# Replacements in an antibody Fv against a bacterial sulfurtransferase

The target is a sulfurtransferase, or possibly one domain of it, from Deltaproteobacteria bacterium RIFOXYD12_FULL_57_12. The site spans its N-terminal strands, the helices that follow and the loops between them.

Target sequence: MNEWLELAGKRYELNCKGYLIDMSLWDEPLLSWFATQEQIQITSDHRQVIDFLRNYFSEKKGHPVVRMISTAMHEILGPDKGSVKYFHILFPGGIHQAFKVAGLPMQHSCC

Starting Fv: VH: EVQLVESGGGLVQPGGSLRLSCATSGYTSRFGIDHWVRQAPGKGLEWVASILPYKGTSNYNQRFKGRFTISLDKSKRTAYLQMNSLRAEDTAVYYCASNKGFGTSYWGQGTLVTVSS VL: DIQMTQSPSSLSASVGDRVTITCRASQSVSNYGINLVHWYQQKPGKAPKVLISYGNRLQSGVPSRFSGSGSGTDFTLTISSLQPEDFATYYCQHNFGNAWTFGQGTKVEIK

Modelled complex:
Amino acid sequence: MNEWLELAGKRYELNCKGYLIDMSLWDEPLLSWFATQEQIQITSDHRQVIDFLRNYFSEKKGHPVVRMISTAMHEILGPDKGSVKYFHILFPGGIHQAFKVAGLPMQHSCC
Amino acid sequence: EVQLVESGGGLVQPGGSLRLSCATSGYTSRFGIDHWVRQAPGKGLEWVASILPYKGTSNYNQRFKGRFTISLDKSKRTAYLQMNSLRAEDTAVYYCASNKGFGTSYWGQGTLVTVSS
Amino acid sequence: DIQMTQSPSSLSASVGDRVTITCRASQSVSNYGINLVHWYQQKPGKAPKVLISYGNRLQSGVPSRFSGSGSGTDFTLTISSLQPEDFATYYCQHNFGNAWTFGQGTKVEIK
């Protein structure tokens, strides 16, 4: 069910839905590969949301809901970019797309 | 080991059509990306199109949009390139390539398409 | 569209020489530390082979005499001590914006 992905000599284990198993392996080549798979172009706004997601999970051991993300975006990116609408501009596939790209574990790791 | 094998090349007259196939064998990731890349005699590499098997999304070099269509049959593990309205300048070796299996790029050996009257 | 221009178009060198090939993108192909540029080697009658990913990451099985550097618009492939098997054509390629655009190639010939 799990699959191995190799990028530039480094191996990554992904679950059946394409989520990274070991968050600590997440790096720039993997981020770029996820972005290609999801057909999004990474910007500084994406990176800041991703950093928030990764820090949140590391501290809380759980996934934020979209309202928490948009609130953080308001603080980090400013009022004009602090909305669920802008979140979906950054991540058209929604919250689960953002979790995957950020290298977070699958919310319900059942394949 | 992942192997890519192109087929379907040959001689075709200007204005004609041709469908190329790229069969994949060996372990493959469903999260890979399939590409077609061509090389005219004595010339450099030119990207034609890509398809993402998981999402089904296709991207094209704008030079070929409208004339060439990439597609994938997941059950046969085969990517296709449909080429229509062929011109002499489309004469090239056509490679399929993929980031499958362990994520490294894989290339076939190419299939020659010759467009000549 | 982002074009890739290689320099030189061809060069002659002897075994043991240091060889440098440059690639210039018409716009930045770097996203916040992610260089979306890759280098390939192609020998006559053969399919291309990837040497360097993400600007500087050496692919498995590629000799350490190959290295890549650069960011933004300017990228360099270096062969520190040219070997007989290195006479080939080299291509840079970017995958920025979901395109897969190649440079025109650099032919490395025996002097």

Every structure and every effect on binding here comes from computation, not experiment. Binder residues are marked HC (heavy chain) or LC (light chain) and numbered sequentially along each chain; unmarked residues are the target's.

At the start, HC CDR1 meets E3, the loop at C16 to G18, and W33, while HC CDR2 covers Q37 to Q39. LC CDR1 reaches from E28 to R47, LC CDR2 lies against A8, P29 and S32, and LC CDR3 meets Q39 and Q41.

## 1. LC Q to K at position 59 and F to V at position 96

LC Q59 grazes A8, and LC F96 rests on Q41. As far as predicted binding goes, this pair is highly detrimental. The mutant cannot be placed reliably on the target. Valine may cover Q41 less well than a ring does, but the added charge could also matter.

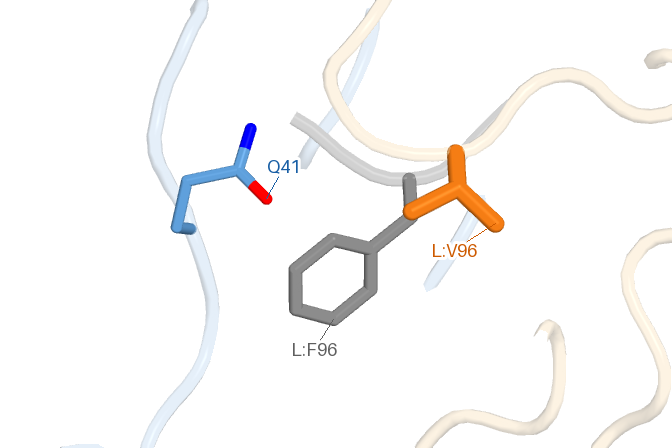
LC F to V at position 96 beside Q41, with the old side chain gray, the new one orange and target residues blue. Dashes in these pictures mark polar contacts in a single prediction; the text goes by what most predictions agree on, which may be fewer bonds.

## 2. LC I to L at position 34

LC I34 lies against E28 and L31. The mutant's computed affinity seems about the same as the incumbent's, so it is not adopted. Leucine keeps E28 and trades L31 for P29, and hydrogen bonds appear elsewhere without clear benefit. This patch apparently accepts either aliphatic shape.

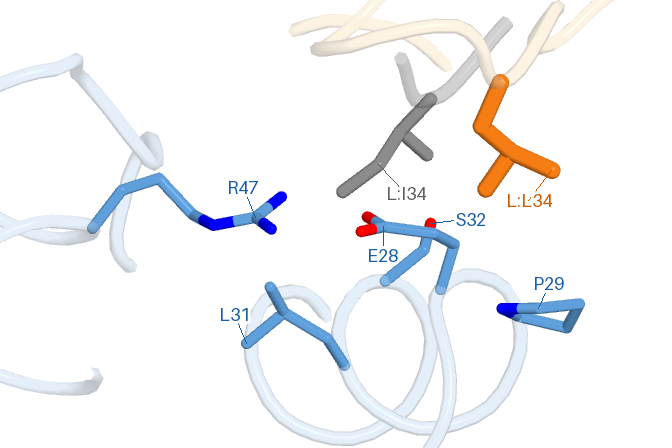
LC I to L at position 34, with E28, P29 and L31.

## 3. LC N to L at position 31 and G to S at position 97

LC N31 touches I42 and hydrogen-bonds to its backbone, while the LC G97 backbone bonds to Q41. Should the binder carry both replacements, its affinity is expected to fall. No dependable complex emerges. Leucine cannot make side-chain hydrogen bonds and serine may crowd its loop, so either could be responsible.

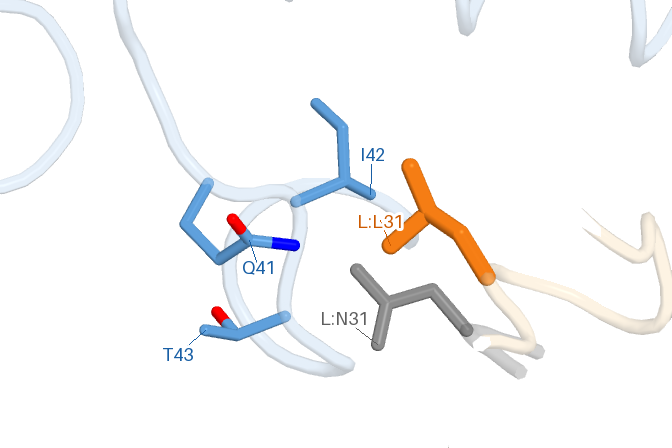
LC N to L at position 31, overlaid on the earlier pose beside Q41, I42 and T43.

## 4. LC G to L at position 33 and I to E at position 34

LC G33 only brushes E28, and LC I34 contacts E28 and L31. If you make both replacements, modelled binding stays roughly put, and the incumbent stands. LC L33 spreads over E28, L31, S32 and I42, and LC E34 hydrogen-bonds to S32. Losses elsewhere, including the bond from HC N59 to Q39, may offset these gains.

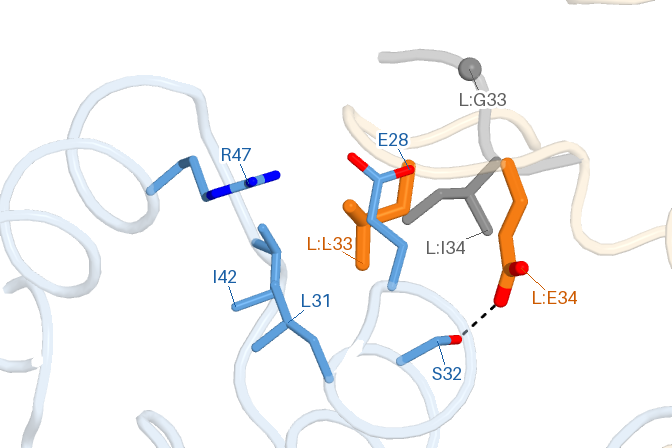
LC G to L at position 33 and I to E at position 34 near E28, L31, S32 and I42, with the old binder overlaid on the new pose.

## 5. HC G to D at position 32 and T to P at position 57

HC G32 skims Q37, and HC T57 sits against Q39. Relative to the incumbent, these replacements make the Fv a poorer predicted binder. Its placement is uncertain. Aspartate adds charge where there is no side chain and proline restricts the backbone, so either might disturb the fit.

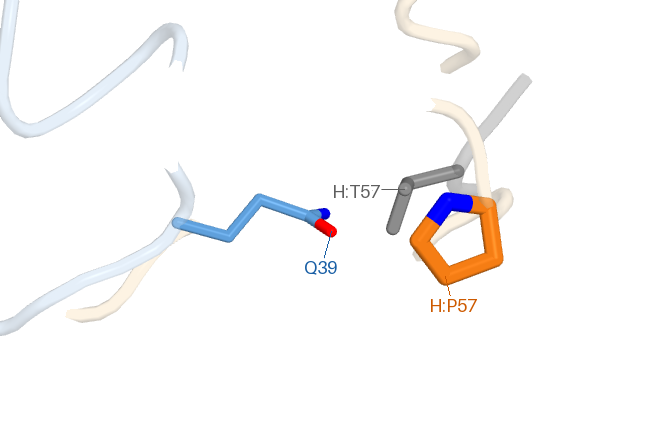
HC T to P at position 57 beside Q39.

## 6. LC L to F at position 36

LC L36 makes marginal contact with S32. For computed binding, phenylalanine here is strongly detrimental. There is no trustworthy pose to explain why, though the larger ring may not fit between the binder's loops and the target helix.

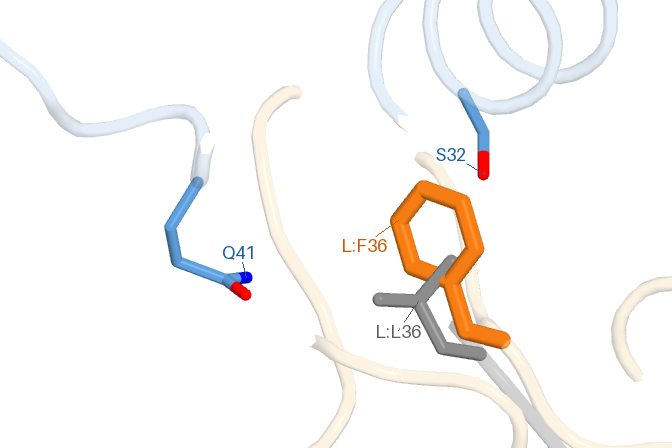
LC L to F at position 36, overlaid on the earlier pose with S32 and Q41.

## 7. LC S to A at position 60

LC S60 has no consistent contact with the target. Predicted affinity appears essentially unchanged, and the incumbent is kept. Alanine makes no lasting contact either. A few contacts shift elsewhere, but the hydroxyl seems dispensable at this peripheral position.

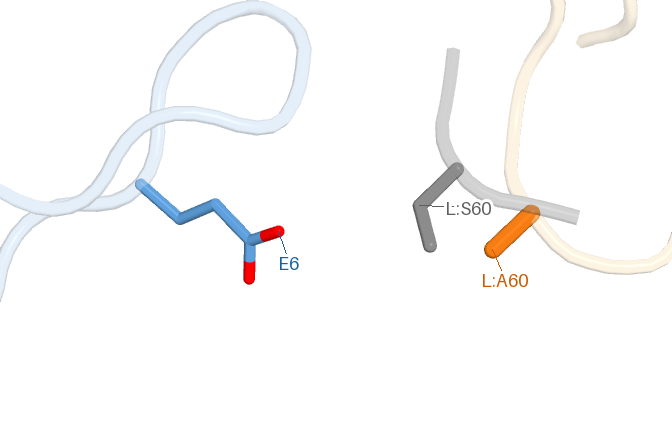
LC S to A at position 60, shown with E6.

## 8. LC G to T at position 97

LC G97 hydrogen-bonds to Q41 through its backbone. Should the binder carry threonine here, its modelled affinity drops. The mutant finds no well-defined binding mode. Glycine may provide room or a backbone shape that the loop needs, which would also fit the serine in mutant 3.

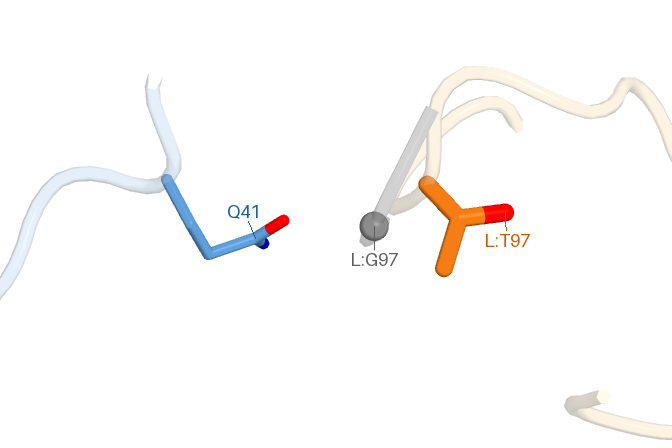
LC G to T at position 97 beside Q41.

## 9. HC G to R at position 103

HC G103 lightly touches E6 and L7. If you put arginine here, predicted binding goes down sharply. The new contacts cannot be read with confidence. A long, charged side chain plausibly keeps HC CDR3 from approaching the target strand.

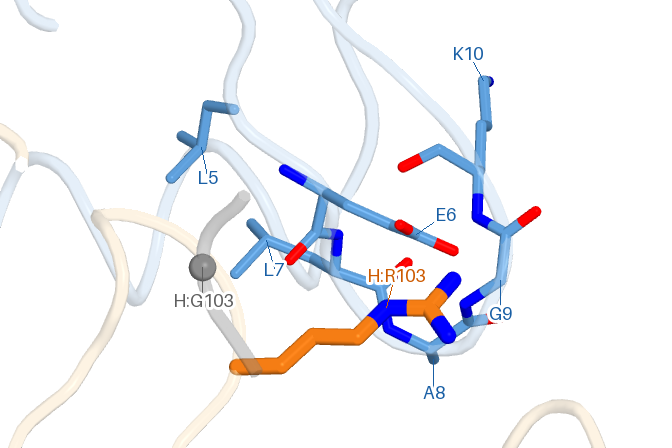
HC G to R at position 103, overlaid on the earlier pose along L5 to K10.

## 10. LC Y to F at position 32 and I to L at position 34

LC Y32 lies on S44 and R47, its backbone hydrogen-bonded to R47, and LC I34 contacts E28 and L31. Relative to the incumbent, the pair makes a better predicted binder, and both replacements carry forward.

LC F32 loses that hydrogen bond but covers I42, T43, S44 and R47. LC L34 meets E28 and P29, and the HC G32 backbone gains a bond to Q37. Without its hydroxyl, the ring may settle more fully against the target. Leucine alone is neutral in mutant 2, which points to phenylalanine, by itself or in cooperation with leucine.

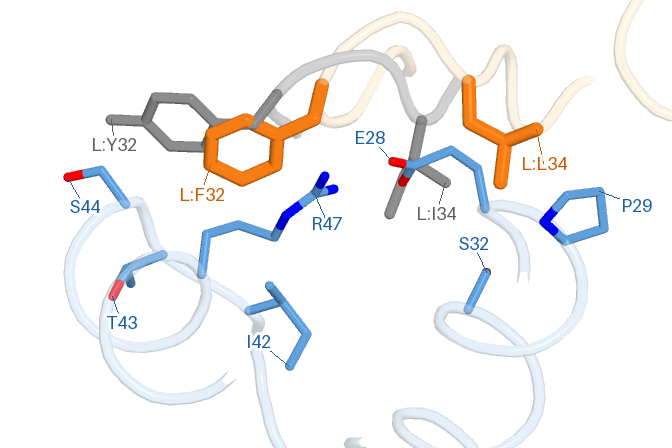
LC Y to F at position 32 and I to L at position 34, with E28, P29, I42 to S44 and R47.

## 11. HC I to F at position 33 and F to N at position 102

In the new incumbent, HC I33 leans on W33, and HC F102 grazes E6 and L7. As far as modelled binding goes, the pair is detrimental. HC F33 contacts T36 instead, while HC N102 remains only marginally engaged. Nearby HC F31 gains W33 but loses K17 and its backbone bond to Q37. The added bulk may shift HC CDR1, although the two effects cannot be separated.

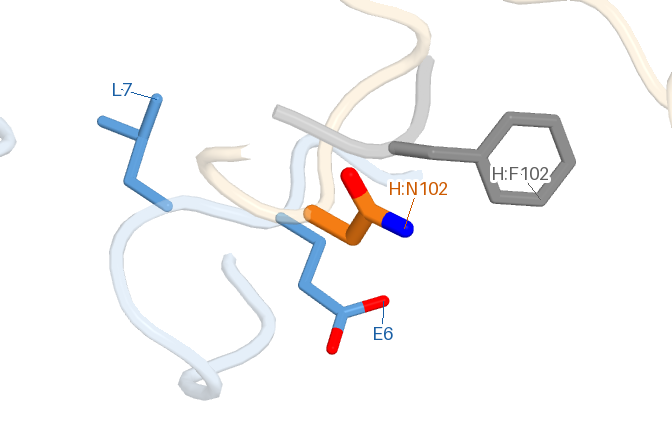
HC F to N at position 102 beside E6 and L7.

## 12. LC L to Y at position 34

LC L34 rests against E28 and P29. The mutant's computed affinity is seemingly far lower than the incumbent's, and its pose is unresolved. Isoleucine, leucine and, in mutant 4, glutamate are all tolerated here, suggesting that tyrosine is too large or rigid.

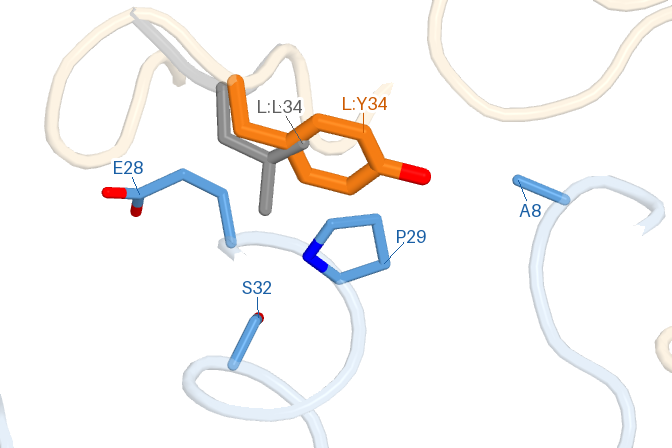
LC L to Y at position 34, with A8, E28, P29 and S32.

## 13. HC L to V at position 52

HC L52 presses against Q37. Should the binder carry valine instead, its affinity is expected to fall steeply. No reliable structure shows the cause, but the shorter, beta-branched side chain may fail to reach the helix or may distort HC CDR2.

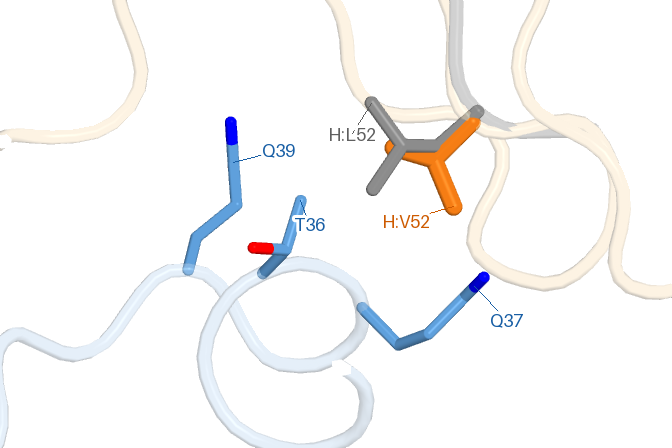
HC L to V at position 52, with T36, Q37 and Q39.

## 14. HC Y to F at position 27 and LC F to V at position 32

HC Y27 brushes E3 and W4, while LC F32 covers I42 to S44 and R47. If you make both replacements, predicted binding goes down a long way. The complex is too uncertain to inspect. Losing the broad ring of LC F32 is a plausible cause, but the HC replacement may contribute.

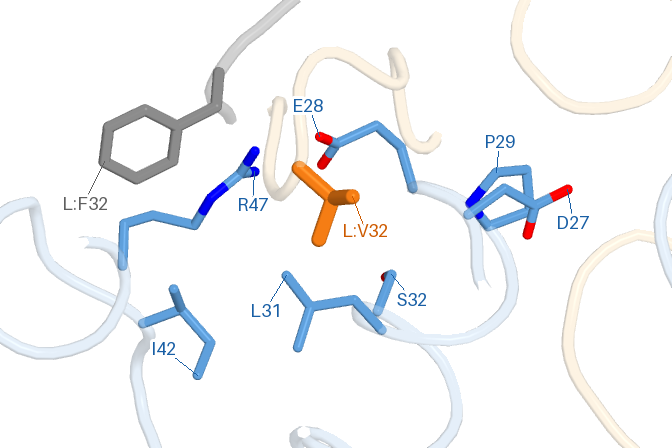
LC F to V at position 32, overlaid on the earlier pose near E28, L31, I42 and R47.

## 15. LC F to L at position 32

LC F32 spans I42, T43, S44 and R47. Compared with the incumbent, leucine makes a poorer modelled binder. It holds the other contacts but loses I42. Elsewhere, the salt bridge from HC R30 to E3 and the backbone bond from HC G103 to E6 disappear. Hydrophobicity alone seems insufficient without the reach of a flat ring.

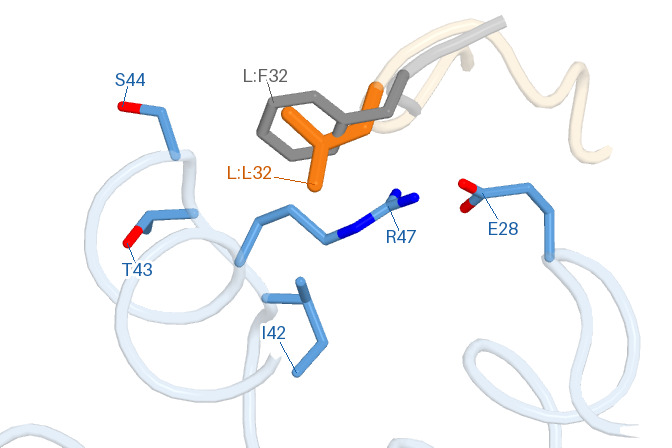
LC F to L at position 32, with I42, T43, S44 and R47.

## 16. LC R to Y at position 57

LC R57 contacts A8 in the incumbent, without the salt bridge to D27 seen at the start. For predicted binding, tyrosine is highly beneficial, and this mutant becomes the incumbent.

LC Y57 covers both A8 and G9. These small residues probably leave a shallow loop surface that suits a ring better than a flexible, charged side chain. HC K100 also gains contact with W4 and a hydrogen bond to its backbone, so part of the benefit may be indirect.

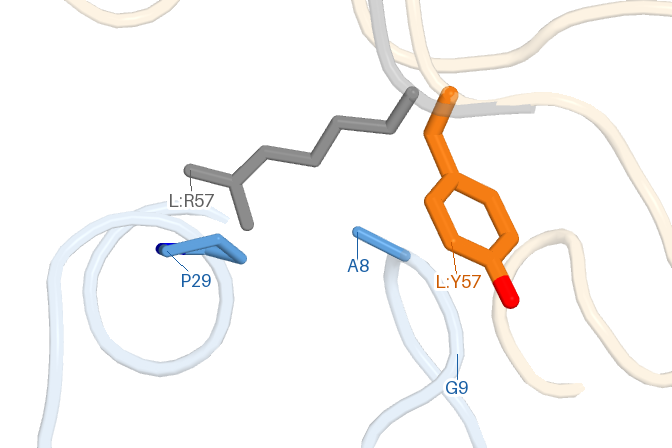
LC R to Y at position 57, with A8, G9 and P29.

## The resulting design

The best design overall is mutant 16, predicted to bind far better than the starting Fv. It carries LC Y to F at position 32, LC I to L at position 34 and LC R to Y at position 57.

Final Fv: VH: EVQLVESGGGLVQPGGSLRLSCATSGYTSRFGIDHWVRQAPGKGLEWVASILPYKGTSNYNQRFKGRFTISLDKSKRTAYLQMNSLRAEDTAVYYCASNKGFGTSYWGQGTLVTVSS VL: DIQMTQSPSSLSASVGDRVTITCRASQSVSNFGLNLVHWYQQKPGKAPKVLISYGNYLQSGVPSRFSGSGSGTDFTLTISSLQPEDFATYYCQHNFGNAWTFGQGTKVEIK

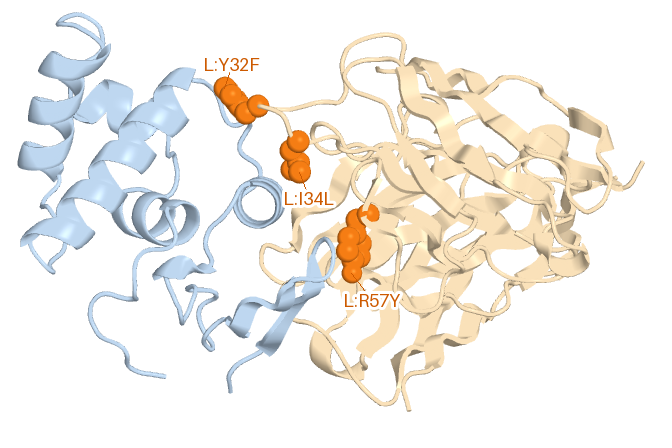
The whole final complex, with the target pale blue, the binder pale orange and side chains that differ from the start as orange spheres.

## What this target wants

On the light chain, the predictions favor rings on two target patches: tyrosine at LC 57 over A8 and G9, and phenylalanine at LC 32 across I42 to S44 and R47. At LC 34, they favor a medium-sized side chain such as leucine against E28 and P29.

The heavy chain keeps its starting sequence. In the final model, HC F31 sits among E3, L14 and C16 to G18, HC I33 meets W33, and HC L52 covers T36, Q37 and Q39. HC K55 supplies a positive charge for E38, while the amides of HC N59 and LC N98 hydrogen-bond to Q39. HC K100 lies along W4 and L5, and the backbones of HC F102 and HC G103 pair with that of E6. Most of these positions are not tested individually.

The predictions also favor keeping glycine at HC 103 and LC 97, where the backbone approaches the target. They argue against tyrosine at LC 34, phenylalanine at LC 36, valine in place of HC L52, and exchanging the ring at LC 32 for a smaller aliphatic side chain.